Nanobody substitutions against N-acetylmuramoyl-L-alanine amidase

Target, N-acetylmuramoyl-L-alanine amidase (possibly a single domain): MKLKKSKRTIKYIVVHCTATPEGREHTAQDIDRWHKQRGFKEIGYNYVVKLDGTIELGRDVDKIPAHVEGYNANSIGITYVGGVDKDKFRAKDTRTEAQKKSLMVLLKELRKLYPTAQILGHRDFKGVNKACPSFDAKEEYKNI

Starting nanobody, numbered sequentially along the chain: EVQLVESGGGLVQAGGSLRLSCVASGITYGLGAIAWYRQPPGNERDWVATILYDITYYADSVKGRFTVSRDNAKNTLYLQMNSLEPEDTATYYCWDYDNDIWGQGTLVTVSS

Modelled complex:
Amino acid sequence: MKLKKSKRTIKYIVVHCTATPEGREHTAQDIDRWHKQRGFKEIGYNYVVKLDGTIELGRDVDKIPAHVEGYNANSIGITYVGGVDKDKFRAKDTRTEAQKKSLMVLLKELRKLYPTAQILGHRDFKGVNKACPSFDAKEEYKNI
Amino acid sequence: EVQLVESGGGLVQAGGSLRLSCVASGITYGLGAIAWYRQPPGNERDWVATILYDITYYADSVKGRFTVSRDNAKNTLYLQMNSLEPEDTATYYCWDYDNDIWGQGTLVTVSS
């Protein structure tokens, strides 16, 4: 796939989950609505990976995202739909095989655009949810 | 710093109702994903209900009897509990997903 390169200096590529129950599909439009309800101007992530592996565009990469306080100006935000189990609402790696494949493809394309950016999970930042994105993204993507 | 404070617990007879509140402070934006859990005496914490933006989720054991809602202007989460049964006796906690922070809990005792 061919991605738009941001005019911003990108130091971090950060992987999130929506913290929604396993098996429930959501779209970038859904997240845009939710974030506006929370007080954002629009969806805070740049990319959304749906359950079927579809990569939807969120906030334009030239705009500063709203996903990691203190790090937004120099980062790209990616979310996948899911991240909690449906029975107890606890953190779970709910990524479908299609999502795992699409995340890998997306991150490799982003690496081509941002050769030195650090790929992290949301939980790798101080003062944030230790569970998000419900798997160890830093470790999983360390060789990208 | 984000803090959560539960209130509204107490003693109630079976068949009765209570409304619990969870007030959040120290947040920059409106509430994200917030959940209610409960811990019956001598048991593990069990999930009760979650509100995530405009979506609500309920455990099967409380579906149809409990309603979660929120007032974003007050950063407050509510749990309306109707048709209470003795097995609903527990300490009820709210939990903020974004900060992984628990409140102190509020005790609900349902007598037969």
């Amino acid at each position: 796939m061919k991605l738009k390169k941001s005019k911003r200096t990108i130091k971090y590529i950060v992987v999130h989950c929506t913290a929604t129950p396993e098996g429930r599909e959501h779209t970038a439009q859904d997240i845009d609505r939710w974030h506006k309800q929370r007080g954002f101007k629009e969806i805070g992530y740049n990319y959304v990976v749906k359950l079927d592996g579809t990569i939807e565009l969120g906030r334009d990469v030239d705009k500063i995202p709203a996903h990691v306080e203190g790090y937004n100006a120099n980062s790209i935000g990616i979310t996948y739909v899911g991240g909690v189990d449906k029975d107890k609402f606890r953190a779970k790696d709910t990524r479908t095989e299609a999502q795992k494949k699409s995340l890998m493809v997306l991150l490799k394309e982003l690496r081509k655009l941002y050769p030195t950016a650090q790929i992290l999970g949301h939980r790798d930042f101080k003062g944030v949810n230790k569970a998000c994105p419900s798997f160890d993204a830093k470790e999983e993507y360390k060789n990208i | 710093e984000v803090q959560l404070v539960e209130s509204g617990g107490g003693l109630v007879q079976a068949g009765g109702s209570l409304r619990l509140s969870c007030v959040a402070s120290g947040i920059t934006y409106g509430l994200g994903a917030i959940a209610w859990y409960r811990q019956p005496p001598g048991n593990e914490r069990d999930w009760v209900a979650t509100i995530l933006y405009d979506i609500t989720y309920y455990a099967d054991s409380v579906k149809g009897r409990f309603t979660v809602s929120r007032d974003n202007a007050k950063n407050t989460l509510y749990l309306q509990m109707n048709s209470l049964e003795p097995e609903d006796t527990a300490t009820y906690y709210c939990w903020d997903y974004d900060n992984d922070i628990w409140g102190q809990g509020t005790l609900v005792t349902v007598s037969s």

All structures and binding effects here are computational predictions, with no experimental measurements behind them.

The first design combines D54N in CDR2 with D100N in CDR3, and computed binding is about the same. Binder Asp54 forms a salt bridge with target Arg33 and a hydrogen bond to Trp34, whereas neutral Asn54 bonds to target Gln37. Position 100 only grazes target Asn129 either way. New contacts from binder Tyr97 to target Cys132 and Ser134 may offset the lost bridge. The starting sequence remains the working design.

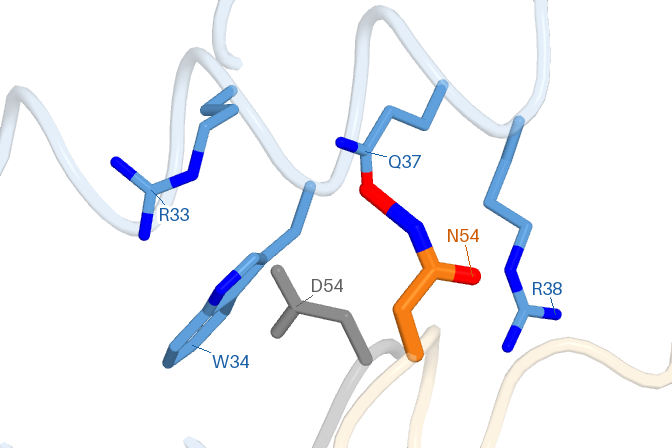
D54N near target Arg33, Trp34 and Gln37, with the old side chain gray, the new one orange and target residues blue. Only one of the repeated predictions is pictured each time, with dashes for its possible hydrogen bonds; the text counts only contacts that most of the models share.

Y29R in CDR1 leaves the modelled interface level. Like tyrosine, arginine lies against target Phe40, and it also reaches Arg38. Its long aliphatic stem can apparently stand in for the ring, but the substitution is not kept.

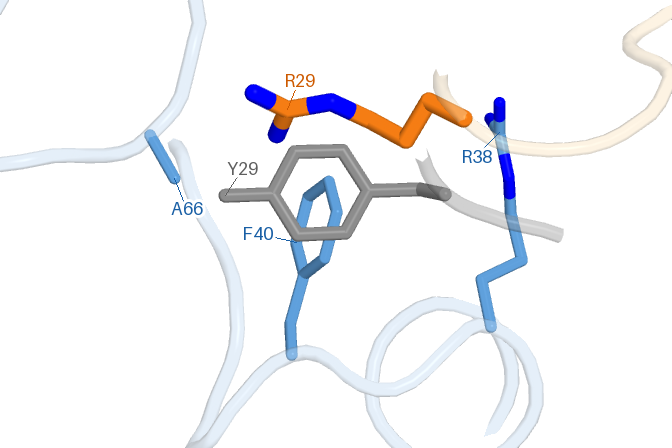
Y29R beside target Arg38 and Phe40.

With Y29R, L52H and Y97W together, the modelled interface improves. Binder Arg29 trades Phe40 for a hydrogen bond to the target's Gly39 backbone. In CDR2, His52 keeps leucine's contact with target Thr20, adds Trp34, and bonds to the backbone of Thr18 and Ala19, which a leucine side chain cannot do. In CDR3, the larger Trp97 extends beyond target Ala19 and Val84 to Cys17, Ala91 and Cys132. Since Y29R alone is neutral, the gain probably involves one or both of the others. This becomes the working design.

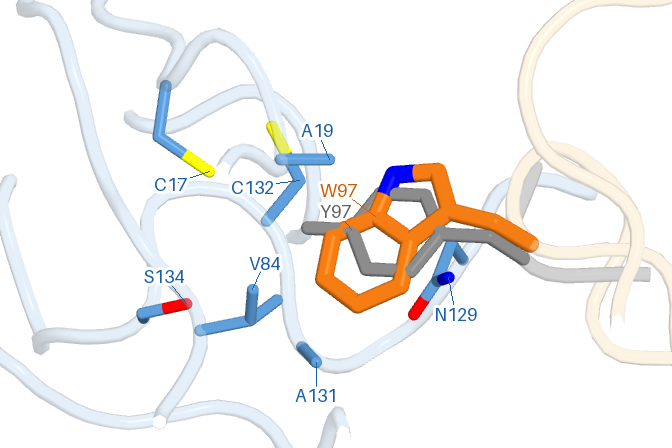
Y97W among target Cys17, Ala19, Val84 and Cys132.

Computed binding goes down with G30R in CDR1 and Y57V in CDR2, so both are dropped. Binder Arg30 makes as little contact with target Arg38 as glycine does. Valine seems too short to replace Tyr57, whose ring rests on target Pro21, Arg24 and Phe89. Binder Asp98 also loses its salt bridge to target Arg38.

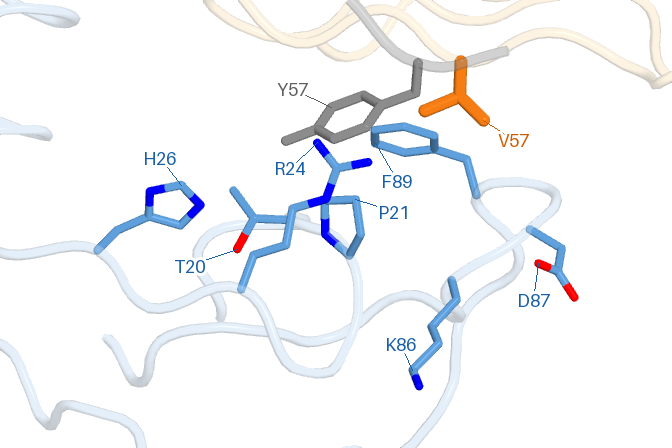
Y57V near target Pro21, Arg24 and Phe89.

The design carrying G30P and G32P in CDR1 is superior by the score. Both glycines only brush target Arg38, whereas Pro30 makes a backbone hydrogen bond to it and Pro32 packs against it. Binder Arg29 bonds to the Arg38 backbone too, though Asp98 loses its bridge. Proline restricts the backbone and may steady the loop. Both substitutions enter the working design.

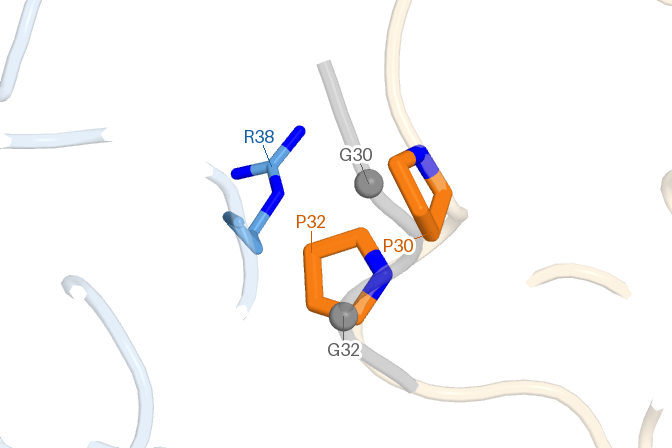
G30P and G32P beside target Arg38.

R29Y with D54T makes the nanobody less likely to bind, by the model, and neither is kept. Tyr29 retains packing on target Arg38 but loses the backbone bond and Phe40. Short, uncharged Thr54 gives up the Arg33 salt bridge and the bonds to Trp34 and Gln37 on the target helix. Earlier exchanges at each position were tolerated, so the cause is uncertain.

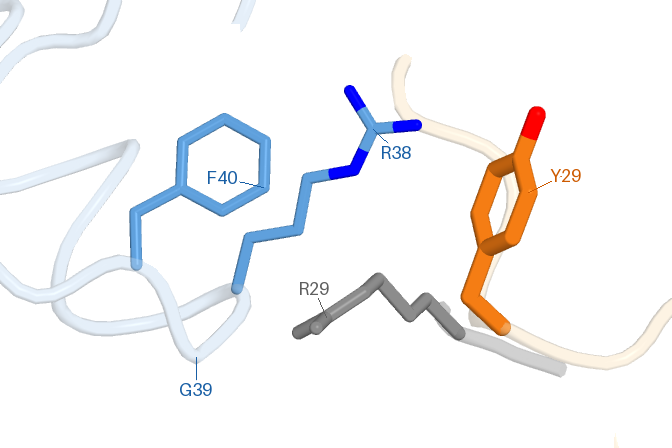
R29Y near target Arg38, Gly39 and Phe40.

A33V in CDR1 raises computed binding. Alanine has no consistent target contact, while valine's extra methyl groups reach target Phe89, plausibly burying more of that ring. The bridge from binder Asp98 to target Arg38 returns as Pro30's hydrogen bond disappears. Val33 joins the working design.

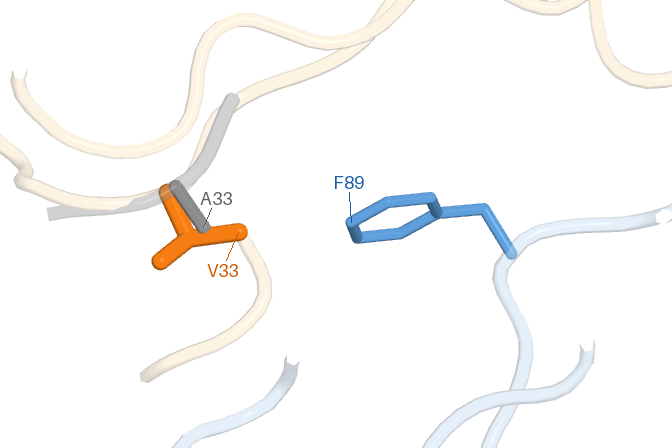
A33V next to target Phe89.

The modelled interface deteriorates sharply with T50P in CDR2 and D100Y, and the pair is discarded. Pro50 touches target Phe89 as threonine does, and Tyr100 gains packing on target Ala131. However, binder Ile55 loses target Trp34, and binder Trp95 loses target Arg90. Proline may distort the strand leading into CDR2, though neither substitution is tested alone.

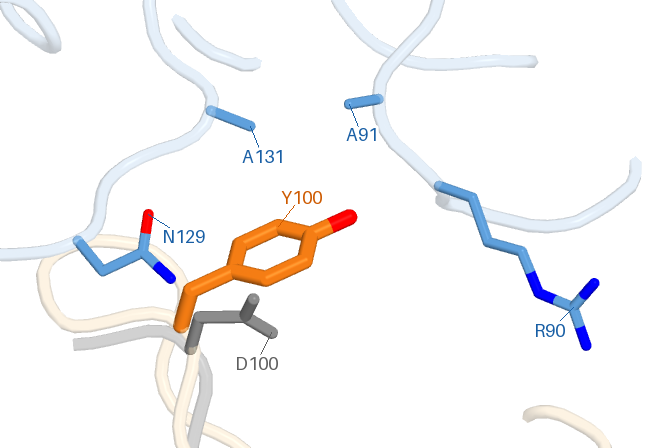
D100Y near target Arg90, Asn129 and Ala131.

A design with Y53I and I55V in CDR2 and D98Y in CDR3 is far inferior by the score. Ile53 keeps target Trp34 and Arg38 but swaps His35 for Gln37, and the shorter Val55 scarcely reaches Trp34. Tyr98 replaces salt bridges to target Arg38 and Lys130 with backbone bonds to Asn129. Any of these losses could contribute, and the working design stands.

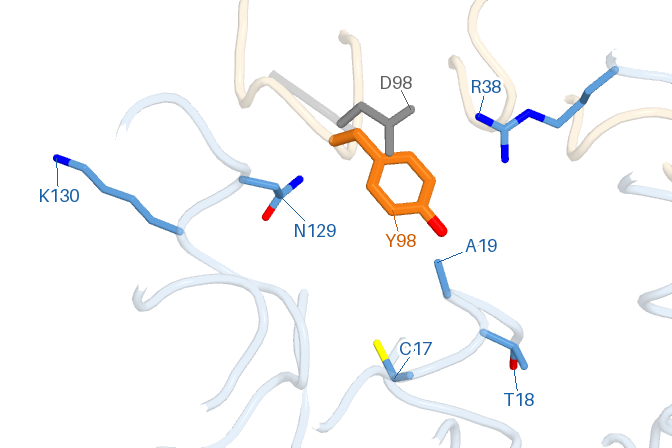
D98Y near target Arg38, Asn129 and Lys130.

Y53L, Y57F and D100K together lower computed binding greatly and are set aside. Phe57 preserves tyrosine's packing on target Pro21, Arg24 and Phe89, making it the least obvious cause. Leu53 loses target His35. Lys100 lies against target Lys130, adding positive charge to an already basic patch, and binder Asp98 loses its bridge to Arg38.

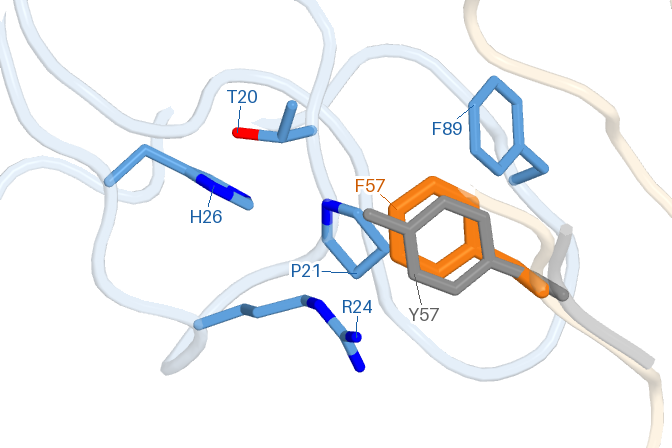
Y57F against target Pro21, Arg24 and Phe89.

T50S, H52Y and D100N leave the design about equal by the score. Ser50 still touches target Phe89. Tyr52 covers much the same surface as histidine, keeping the backbone bond to target Thr18 but not Ala19, while Asn100 gains one to Asn129. These look like even trades, and none is carried forward.

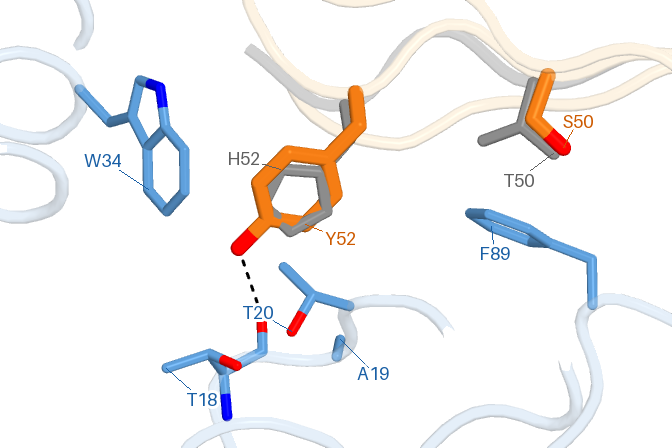
H52Y and T50S near target Thr18, Ala19, Thr20, Trp34 and Phe89.

On its own, W97F makes the nanobody much less likely to bind, by the model. Phenylalanine keeps target Ala19, Val84 and Ala91 and adds Ala131, but no longer reaches Cys17 or Cys132. Binder Asp98 also loses its bridge to target Arg38. The smaller ring probably underfills this pocket, so Trp97 stays.

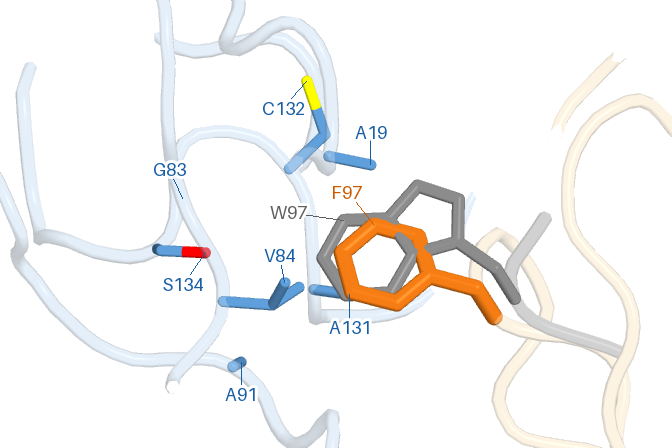
W97F among target Ala19, Val84, Ala91 and Cys132.

Computed binding falls steeply with Y53L, D54N and D98K, which are not adopted. Leu53 again misses target His35, and Asn54 retains only the bond to Gln37. Lys98 puts a positive charge near target Arg38, where aspartate bridges to both Arg38 and Lys130. Repulsion is plausible, but cannot be separated from the CDR2 losses.

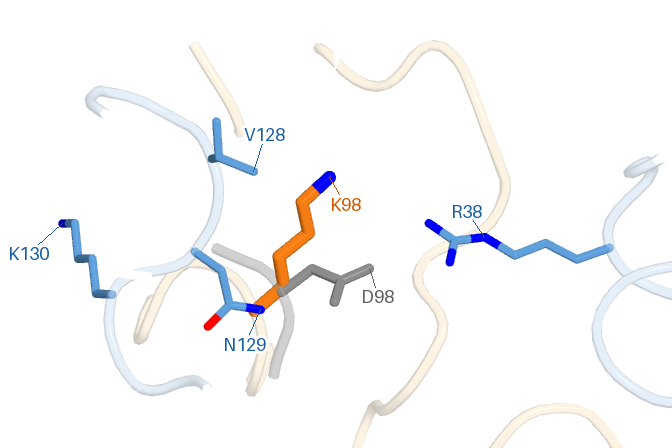
D98K near target Arg38 and Lys130.

P32G with D100N has little overall effect on the modelled interface. Gly32 gives up proline's packing on target Arg38, but binder Pro30 regains its bond there and Asn100 settles against target Asn129. Pro32 thus appears dispensable in this combination, although the working design keeps it.

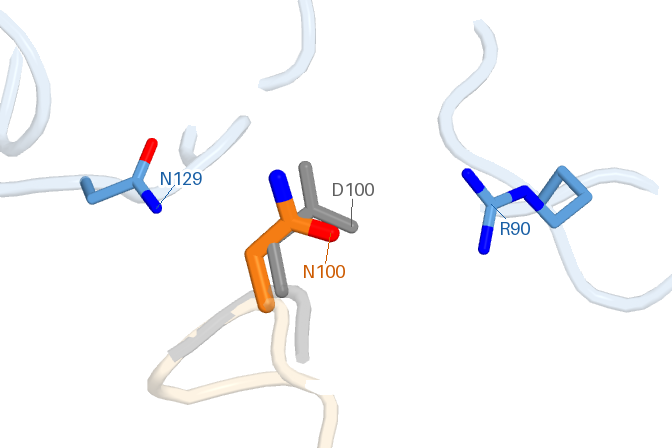
D100N near target Arg90 and Asn129.

Pairing V33I with Y57R gives a design that is inferior by the score and is not retained. Ile33 meets target Phe89 as valine does. Arg57 keeps target Pro21 but loses tyrosine's packing on Phe89 and Arg24, and brings a like charge close to Arg24. That makes position 57 the likelier cause.

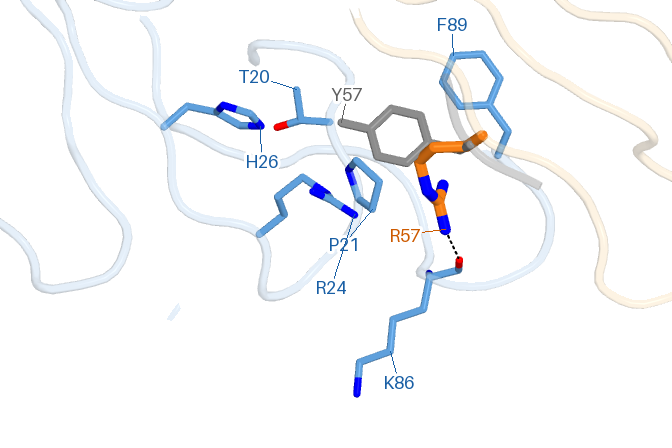
Y57R near target Pro21, Arg24 and Phe89.

With W97R, the modelled interface deteriorates. Tryptophan's packing from target Cys17 to Cys132 shrinks to a glancing contact with Ala19, and binder Val33 loses target Phe89. A flexible, charged side chain seems ill suited to this largely nonpolar pocket, and Trp97 is retained. The contacts do not clearly explain why the penalty is milder than for phenylalanine.

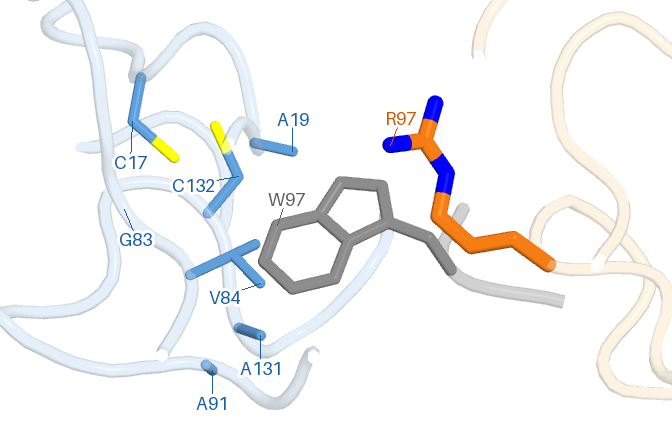
W97R near target Cys17, Ala19, Val84 and Cys132.

Y53I alone sends computed binding far down and is not kept. Isoleucine touches target Trp34, Gln37 and Arg38 but misses His35. Binder His52 also loses packing on target Ala19, and Asp98 its bridge to Arg38. Every design with isoleucine or leucine at 53 loses His35 and fares much worse, suggesting that this site needs tyrosine's long, flat ring.

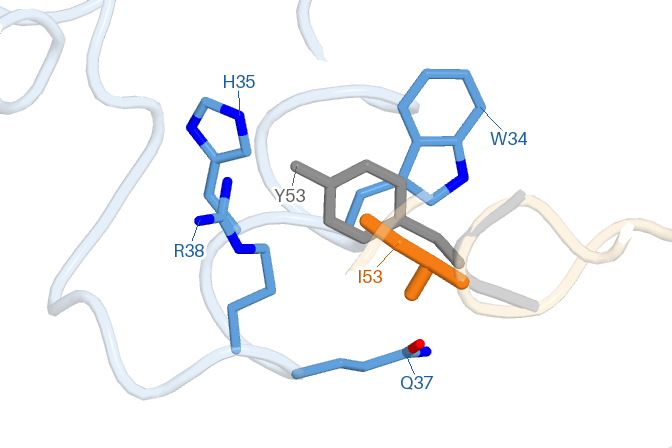
Y53I against target Trp34, His35, Gln37 and Arg38.

The best design overall carries Y29R, G30P, G32P, A33V, L52H and Y97W. It is far superior to the start by the score, and its interface is predicted with confidence.

Final sequence: EVQLVESGGGLVQAGGSLRLSCVASGITRPLPVIAWYRQPPGNERDWVATIHYDITYYADSVKGRFTVSRDNAKNTLYLQMNSLEPEDTATYYCWDWDNDIWGQGTLVTVSS

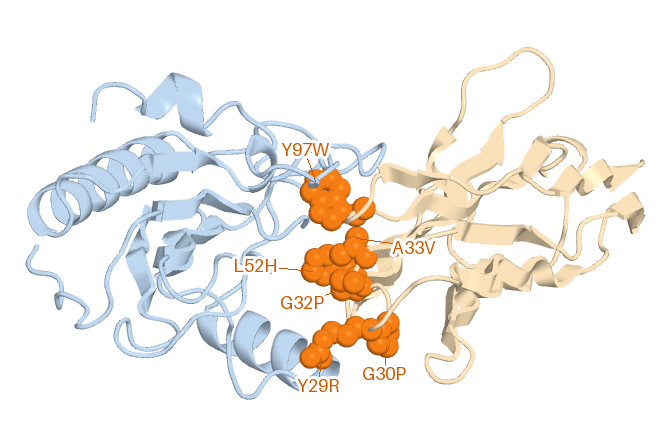
The whole final complex, with the target pale blue, the binder pale orange and side chains that differ from the start as orange spheres.

For this target, the predictions most clearly favor tryptophan at binder position 97, in the pocket lined by target Cys17, Ala19, Val84, Ala91 and Cys132, and tyrosine at 53, against target Trp34, His35 and Arg38. They also favor covering target Phe89 with a small branched hydrophobe at 33 and an aromatic ring at 57. Framework Tyr37 and Trp47 contact the same target loop but are never varied.

Evidence from combined substitutions supports a hydrogen-bonding ring at binder position 52, facing the target's Thr18 and Ala19 backbone, and proline in CDR1 near target Arg38. Aspartates at 54 and 98 complement target Arg33, Arg38 and Lys130, although asparagine is tolerated at 54 in one design. Position 29 accepts arginine or tyrosine, and 100 accepts aspartate or asparagine.

The predictions argue against phenylalanine or arginine at binder position 97 and aliphatic residues at 53. Less directly, they disfavor valine at 57, proline at 50, and positive charge at 57, 98 or 100, where the target is already basic.